A binder for this site on a Bacteroidota DUF3168 domain-containing protein faces mixed chemistry: two helices present nonpolar side chains among charged ones, while an adjoining loop exposes backbone hydrogen-bonding groups. All structures and binding outcomes here were computed, not measured.

Target sequence: MALKTSFDTDALLYGILSRSPLKAALSGGIYVGDDRPDDSAAEDVVINTLALTQEYHPQRGVSNVNVYVSDKAVRVGGAEQFVADRVRLRMLTDMAVEELRAAHVTGLALTIESQTVLKAEGVRQHFTNIRVSWNIQG

Starting nanobody: QVQLVETGGGLVQAGGSLRLSCATSGFTISTAIMGWYRQAPGKERELVASIYPSGLTYYADSVKGRFTISRDNAKNTISLEMNSLKPDDTAVYYCNIGVYDDGFLDNWGQGTQVTVSS

Co-folded model of the target and the binder:
Amino acid sequence: MALKTSFDTDALLYGILSRSPLKAALSGGIYVGDDRPDDSAAEDVVINTLALTQEYHPQRGVSNVNVYVSDKAVRVGGAEQFVADRVRLRMLTDMAVEELRAAHVTGLALTIESQTVLKAEGVRQHFTNIRVSWNIQG
Amino acid sequence: QVQLVETGGGLVQAGGSLRLSCATSGFTISTAIMGWYRQAPGKERELVASIYPSGLTYYADSVKGRFTISRDNAKNTISLEMNSLKPDDTAVYYCNIGVYDDGFLDNWGQGTQVTVSS
């Protein structure tokens, strides 16, 4: 069996998430890498494969699934500040994680390795970084 | 083989209630994400509600607060309780798996017609 590429793992993640309720729940879209609009302030999911072995089966790899949510404005001491919308982040993140865990693709396994909430650069958003690993038996 | 059979549709007056049921066979729903979808004439099929193995639910804004999705794993069925029905809810309703599974792609049932009169 031919080895899969990082483009194949990107396409698989895109397919898994795009055929799911998460797609309907997002105010924005699901993107691979730089396909996310630079000026997006919508709720988006961004997929990036970081590495995938190319020598033999089983292939091992790592991808990120990043779930973006706009910050909420709160007033602290009469001043407006912007904080993570943790309720919305939790909902969309839980949907993504359960969809990744429930997906079935013959000949491979996905594992959720970690998740971390991080502040987005240059935009009033936070995102959950969901780190997934691949085991592709071929 | 996988089968999905929707029942419980009918004609109801605006403000009324219906309970849809989806009998599934050929797979186990306990680990699946399941959804109810609807398609009105001339429109694309849209997701109405979903239920996750954990019990997490999703509802489209147009039905939130009026519809309730539920699951009975022992009977391998899912249900949609529809209250405060509006003419805009008129559609054929379908259930299906709501997650990627390369054994189940595009396996739709016949659906059940819901018609809400004013």

Numbering is sequential along each chain, not an antibody scheme. Mutated positions always belong to the nanobody.

## Design 1: positions 56 and 98

The mutations were L to I at position 56 (CDR2) and G to L at 98 (CDR3). L56 had packed against target D94 and M95, while G98 grazed target R19, S20 and P21. Predicted affinity decreased sharply from the starting design. No reliable pose emerged, possibly because leucine crowded the space beside 98.

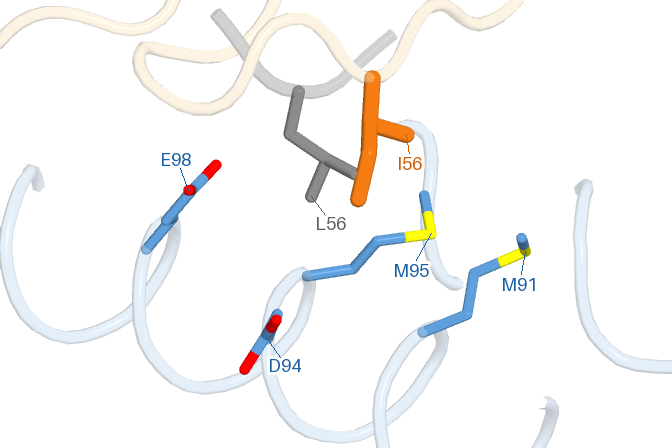
L to I at 56 near target D94 and M95, with the old side chain gray, the new orange and target residues blue. Each close-up shows one of several predicted models, with close polar atoms joined by dashes; some don't hold up in repeat predictions, and the text doesn't count them.

## Design 2: positions 33, 52 and 100

This design combined I to Q at 33 (CDR1), Y to R at 52 (CDR2) and Y to L at 100 (CDR3). I33 had contacted target P21, E99 and A102, Y52 hydrogen-bonded to target E99, and Y100 lay against target I16, R19 and V105. It was far inferior by the score. Its placement was uncertain, perhaps because three packing residues changed together.

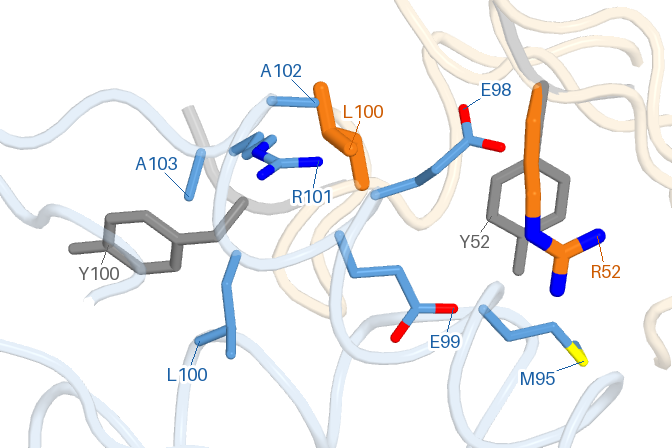
Y to L at 100 and Y to R at 52, overlaid on the earlier pose near target E98, E99 and A102.

## Design 3: positions 57 and 105

T to I at 57 (CDR2) accompanied L to N at 105 (CDR3). The old residues only brushed target M91 and R19, respectively. Predicted affinity increased, making this the current lead. The replacements were equally peripheral, so contacts did not explain the gain.

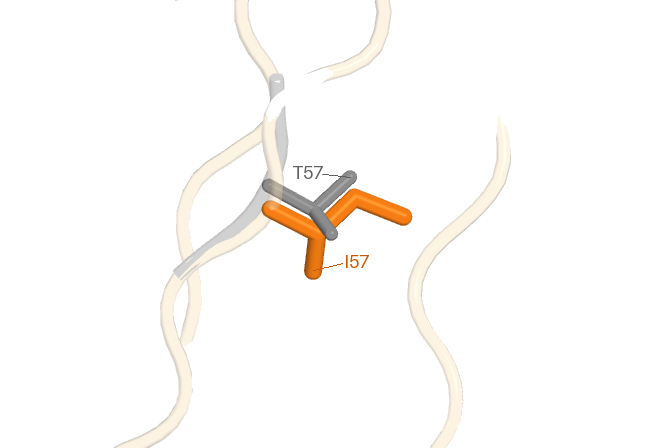
T to I at 57, with no target residue close enough to draw.

## Design 4: positions 56 and 58

The CDR2 mutations were L to F at 56 and Y to F at 58. L56 had touched target D94 and M95, while Y58 packed against target A24, A25 and M95 and hydrogen-bonded to A24's backbone. A large decrease in predicted affinity followed. Both rings reached target M95, but losing the hydroxyl's bond may have been costly in this pose.

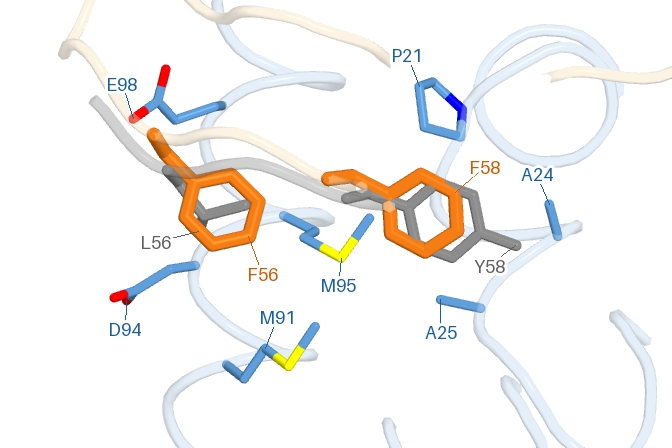
Y to F at 58 and L to F at 56 near target A24, M91 and M95.

## Design 5: positions 56, 58 and 98

L to F at 56 and Y to F at 58 returned, with G to V at 98, where glycine had skimmed target R19 through P21. This design was superior by the score and became the current lead. F56 now met target D94, M95 and E98, and F58 met target M91 and M95. Valine alone distinguished it from design 4. Since V98 hardly touched the target, it may have worked by shaping CDR3.

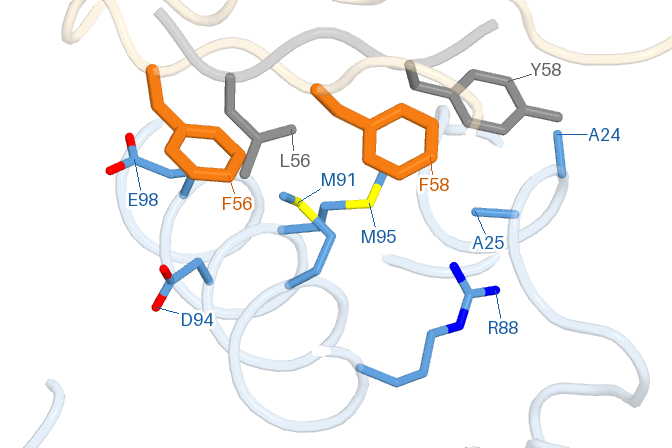
Y to F at 58 and L to F at 56 beside target M91, D94, M95 and E98.

## Design 6: positions 31, 101 and 105

Next came T to L at 31 (CDR1), plus D to Q at 101 and N to I at 105 (CDR3). T31 had grazed target A102, D101 grazed target H104, and N105 had no stable partner. Predicted affinity increased, and all three mutations were carried forward. They remained peripheral, although binder V98 now packed against target R19, suggesting an indirect effect.

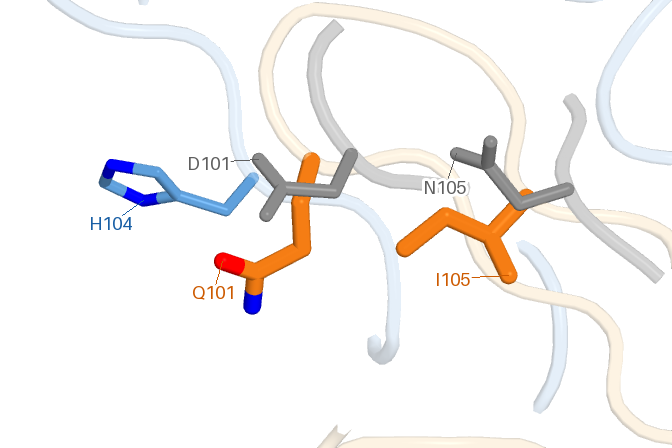
D to Q at 101 and N to I at 105, with target H104.

## Design 7: positions 56, 58 and 98

The mutations were F to L at 56, F to Y at 58 and V to T at 98. The rings had flanked target M95, and valine rested against target R19 and S20. The result was inferior to the current lead by the score. L56 and Y58 still contacted target M95, but T98 only grazed target R19. Threonine resembles valine in shape, so its polarity may have contributed.

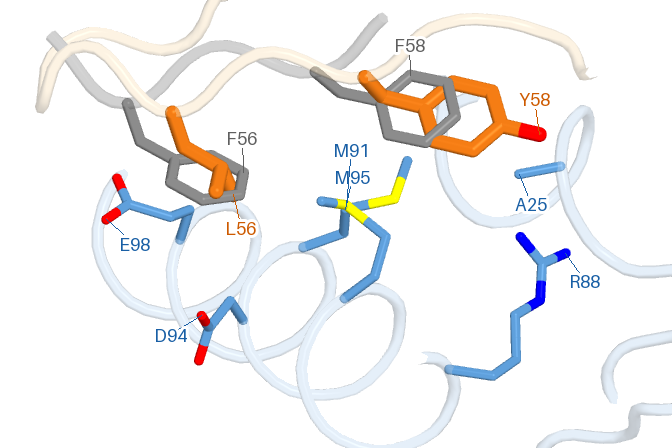
F to L at 56 and F to Y at 58 near target M91, D94 and M95.

## Design 8: positions 58 and 101

F to Y at 58 was paired with Q to D at 101. F58 had covered target M91 and M95, while Q101 brushed target H104. Predicted affinity was essentially unchanged, so the current lead stayed. Y58 added target A25, and D101 hydrogen-bonded to target H104. Either ring seemed acceptable, pointing to 56 or 98 for design 7's decline.

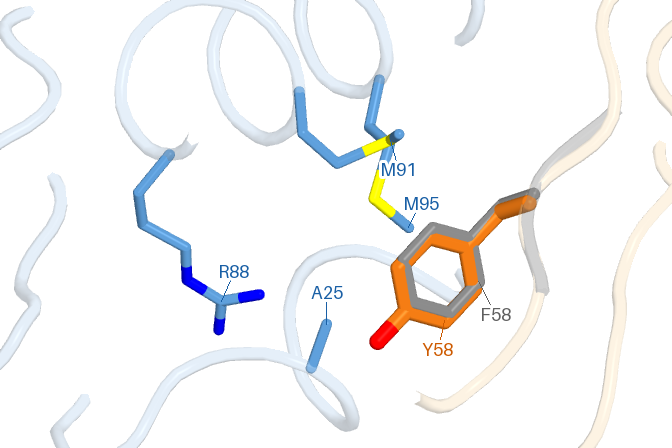
F to Y at 58 near target A25, M91 and M95.

## Design 9: positions 98, 102 and 106

CDR3 received V to D at 98, D to S at 102 and D to Y at 106. V98 had packed against target R19, D102 hydrogen-bonded to target H104 and T106, and D106 formed a salt bridge with R19. Predicted affinity decreased greatly. S102 kept the bonds to the target backbone but lost the one to T106's side chain, Y106 replaced the salt bridge with packing, and D98 made little contact. Each loss plausibly contributed.

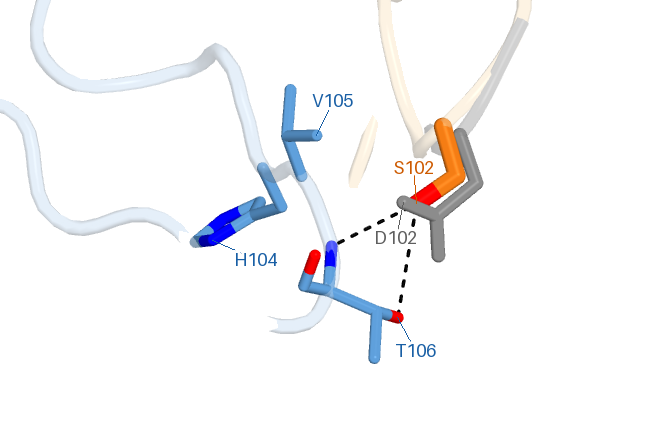
D to S at 102 beside target H104, V105 and T106.

## Design 10: positions 56, 98 and 102

This design joined F to T at 56, V to L at 98 and D to G at 102. The old residues had engaged target M95, R19 and T106, respectively. By the score it was far inferior. No dependable pose appeared. Glycine cannot supply aspartate's side-chain bonds, and leucine at 98 was again a suspect.

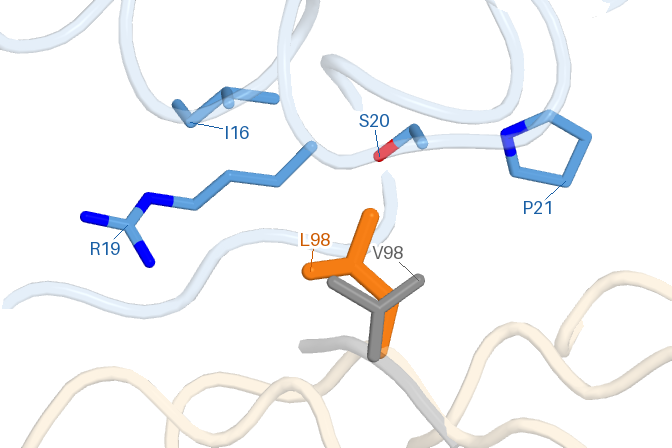
V to L at 98, overlaid on the earlier pose near target R19, S20 and P21.

## Design 11: positions 52, 56 and 104

The mutations were Y to D at 52, F to W at 56 and F to Y at 104 (CDR3). Y52 had contacted target E98 and E99, F56 lay on target M95, and F104 on target G15, I16 and R19. Predicted affinity decreased steeply. The complex could not be modelled confidently, and an aspartate facing two glutamates suggested repulsion.

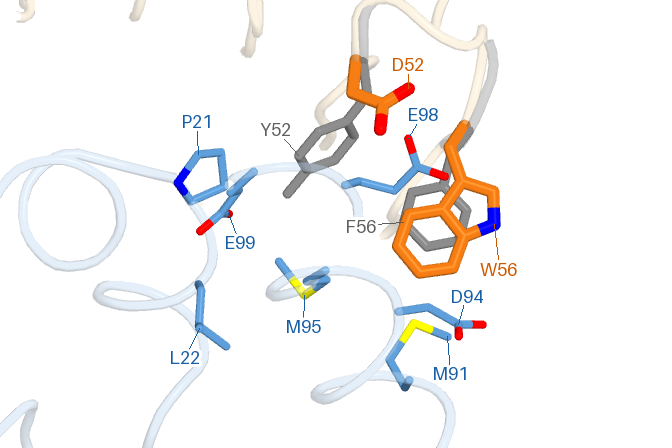
F to W at 56 and Y to D at 52, overlaid on the earlier pose near target M95, E98 and E99.

## Design 12: positions 52 and 54

Y to F at 52 came with S to A at 54, both in CDR2. Y52 and S54 had hydrogen-bonded to target E99 and E98, respectively. The pair proved far inferior by the score, with no trustworthy pose. Only two hydroxyls had been removed, suggesting that at least one glutamate needed its partner.

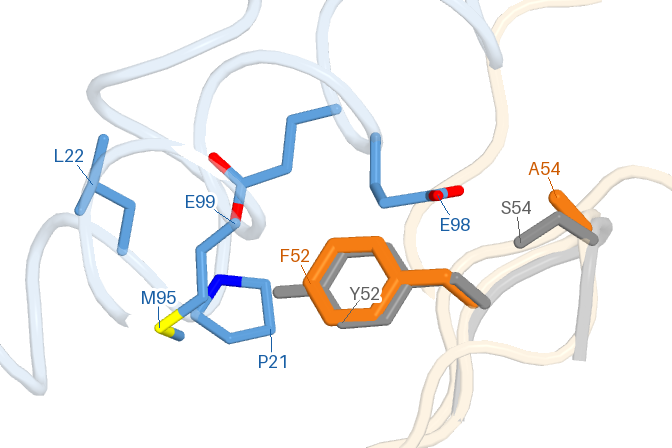
Y to F at 52 and S to A at 54, overlaid on the earlier pose near target E98 and E99.

## Design 13: positions 33, 53 and 58

Here the mutations were I to T at 33, P to M at 53 (CDR2) and F to L at 58. I33 and P53 had shared target A102, while F58 touched target M91 and M95. A major decrease in predicted affinity resulted. The pose was unresolved, possibly reflecting reduced nonpolar coverage and the loss of proline's rigidity.

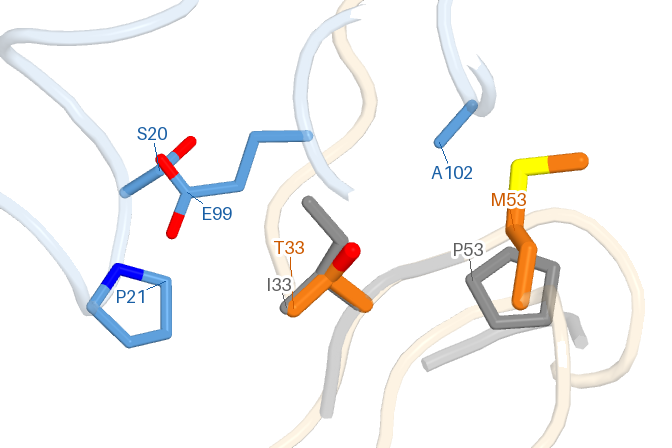
I to T at 33 and P to M at 53, overlaid on the earlier pose near target P21, E99 and A102.

## Design 14: positions 98, 100 and 104

V to W at 98 accompanied Y to D at 100 and F to D at 104. V98 had touched target R19 and S20, Y100 target L12, A103 and V105, and F104 target G15, I16 and R19. This design was markedly inferior by the score. The pose shifted, W98 retained only R19, and D104 lost steady contact. D100 kept a backbone bond to target H104 but packed only against A103. Aspartates probably suited this largely nonpolar patch poorly.

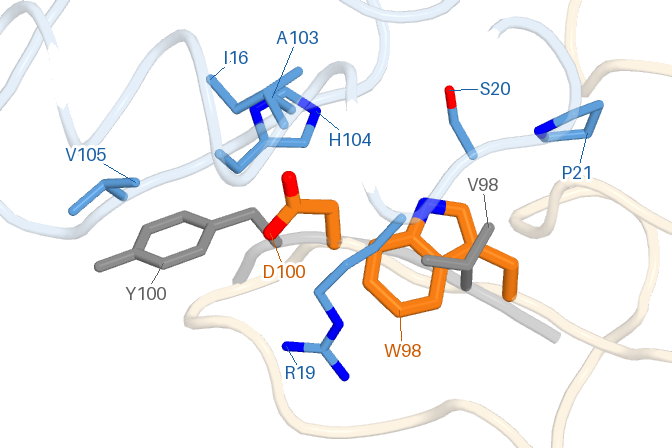
Y to D at 100 and V to W at 98 near target R19, A103 and H104.

## Design 15: positions 57, 101 and 105

The mutations were I to T at 57, Q to D at 101 and I to L at 105. Neither isoleucine had a steady partner, and Q101 grazed target H104. Predicted affinity held about level, leaving the current lead in place. T57 and L105 stayed clear of the target, while D101's bond to H104 again brought no evident benefit.

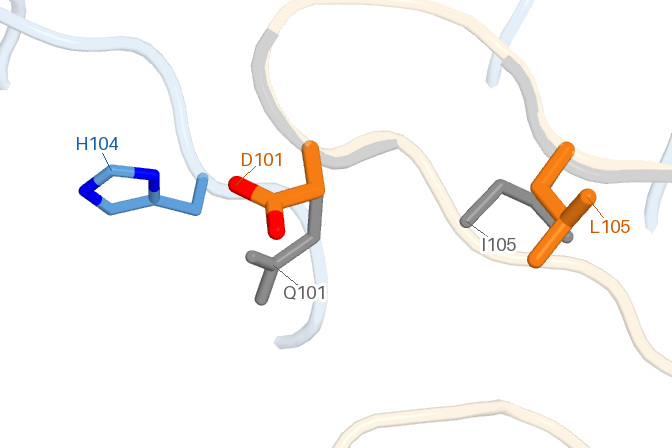
Q to D at 101 and I to L at 105, with target H104.

## Design 16: positions 56, 98 and 101

F to R at 56 joined V to L at 98 and Q to S at 101. F56 had packed against target D94, M95 and E98, V98 against target R19 and S20, and Q101 skimmed target H104. Predicted affinity decreased drastically. Like every design carrying L98, it lacked a credible pose, although that mutation was never tested alone.

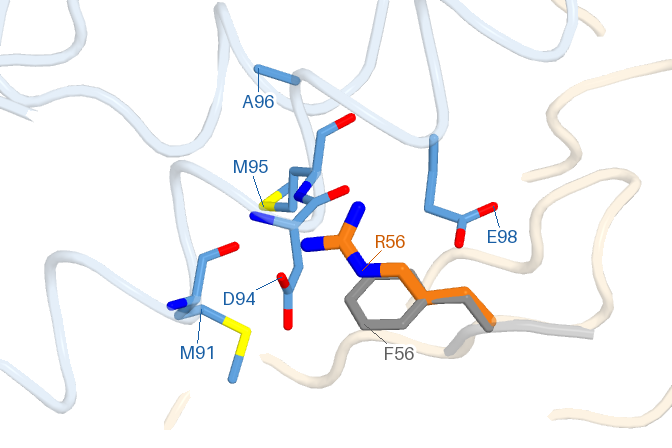
F to R at 56, overlaid on the earlier pose near target D94, M95 and E98.

## What the predictions favored

Design 6 was the best overall, far superior to the start by the score, with a confidently modelled interface.

Its sequence: QVQLVETGGGLVQAGGSLRLSCATSGFTISLAIMGWYRQAPGKERELVASIYPSGFIFYADSVKGRFTISRDNAKNTISLEMNSLKPDDTAVYYCNIVVYQDGFIDNWGQGTQVTVSS

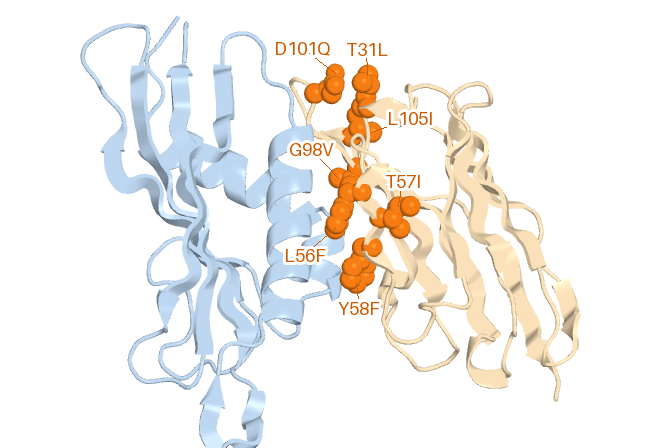
The final complex, target pale blue and nanobody pale orange, with side chains differing from the start as orange spheres.

The predictions favored nonpolar coverage of the target's helices: binder I33 and framework L47 over target P21, and binder F56 with F or Y at 58 around target M95. They also favored hydroxyls at binder 52 and 54 for target E99 and E98.

In CDR3, the preferred arrangement had compact V98, aromatic Y100 and F104, D102 bonding to the target loop at H104 and T106, and D106 pairing with target R19. Binder positions 57, 101 and 105 appeared tolerant.

Although mostly inferred from combined mutations, the things to avoid were larger or polar residues at binder 98, acids at 52, 100 or 104, and removing the hydrogen-bond partners of the target's glutamates and loop.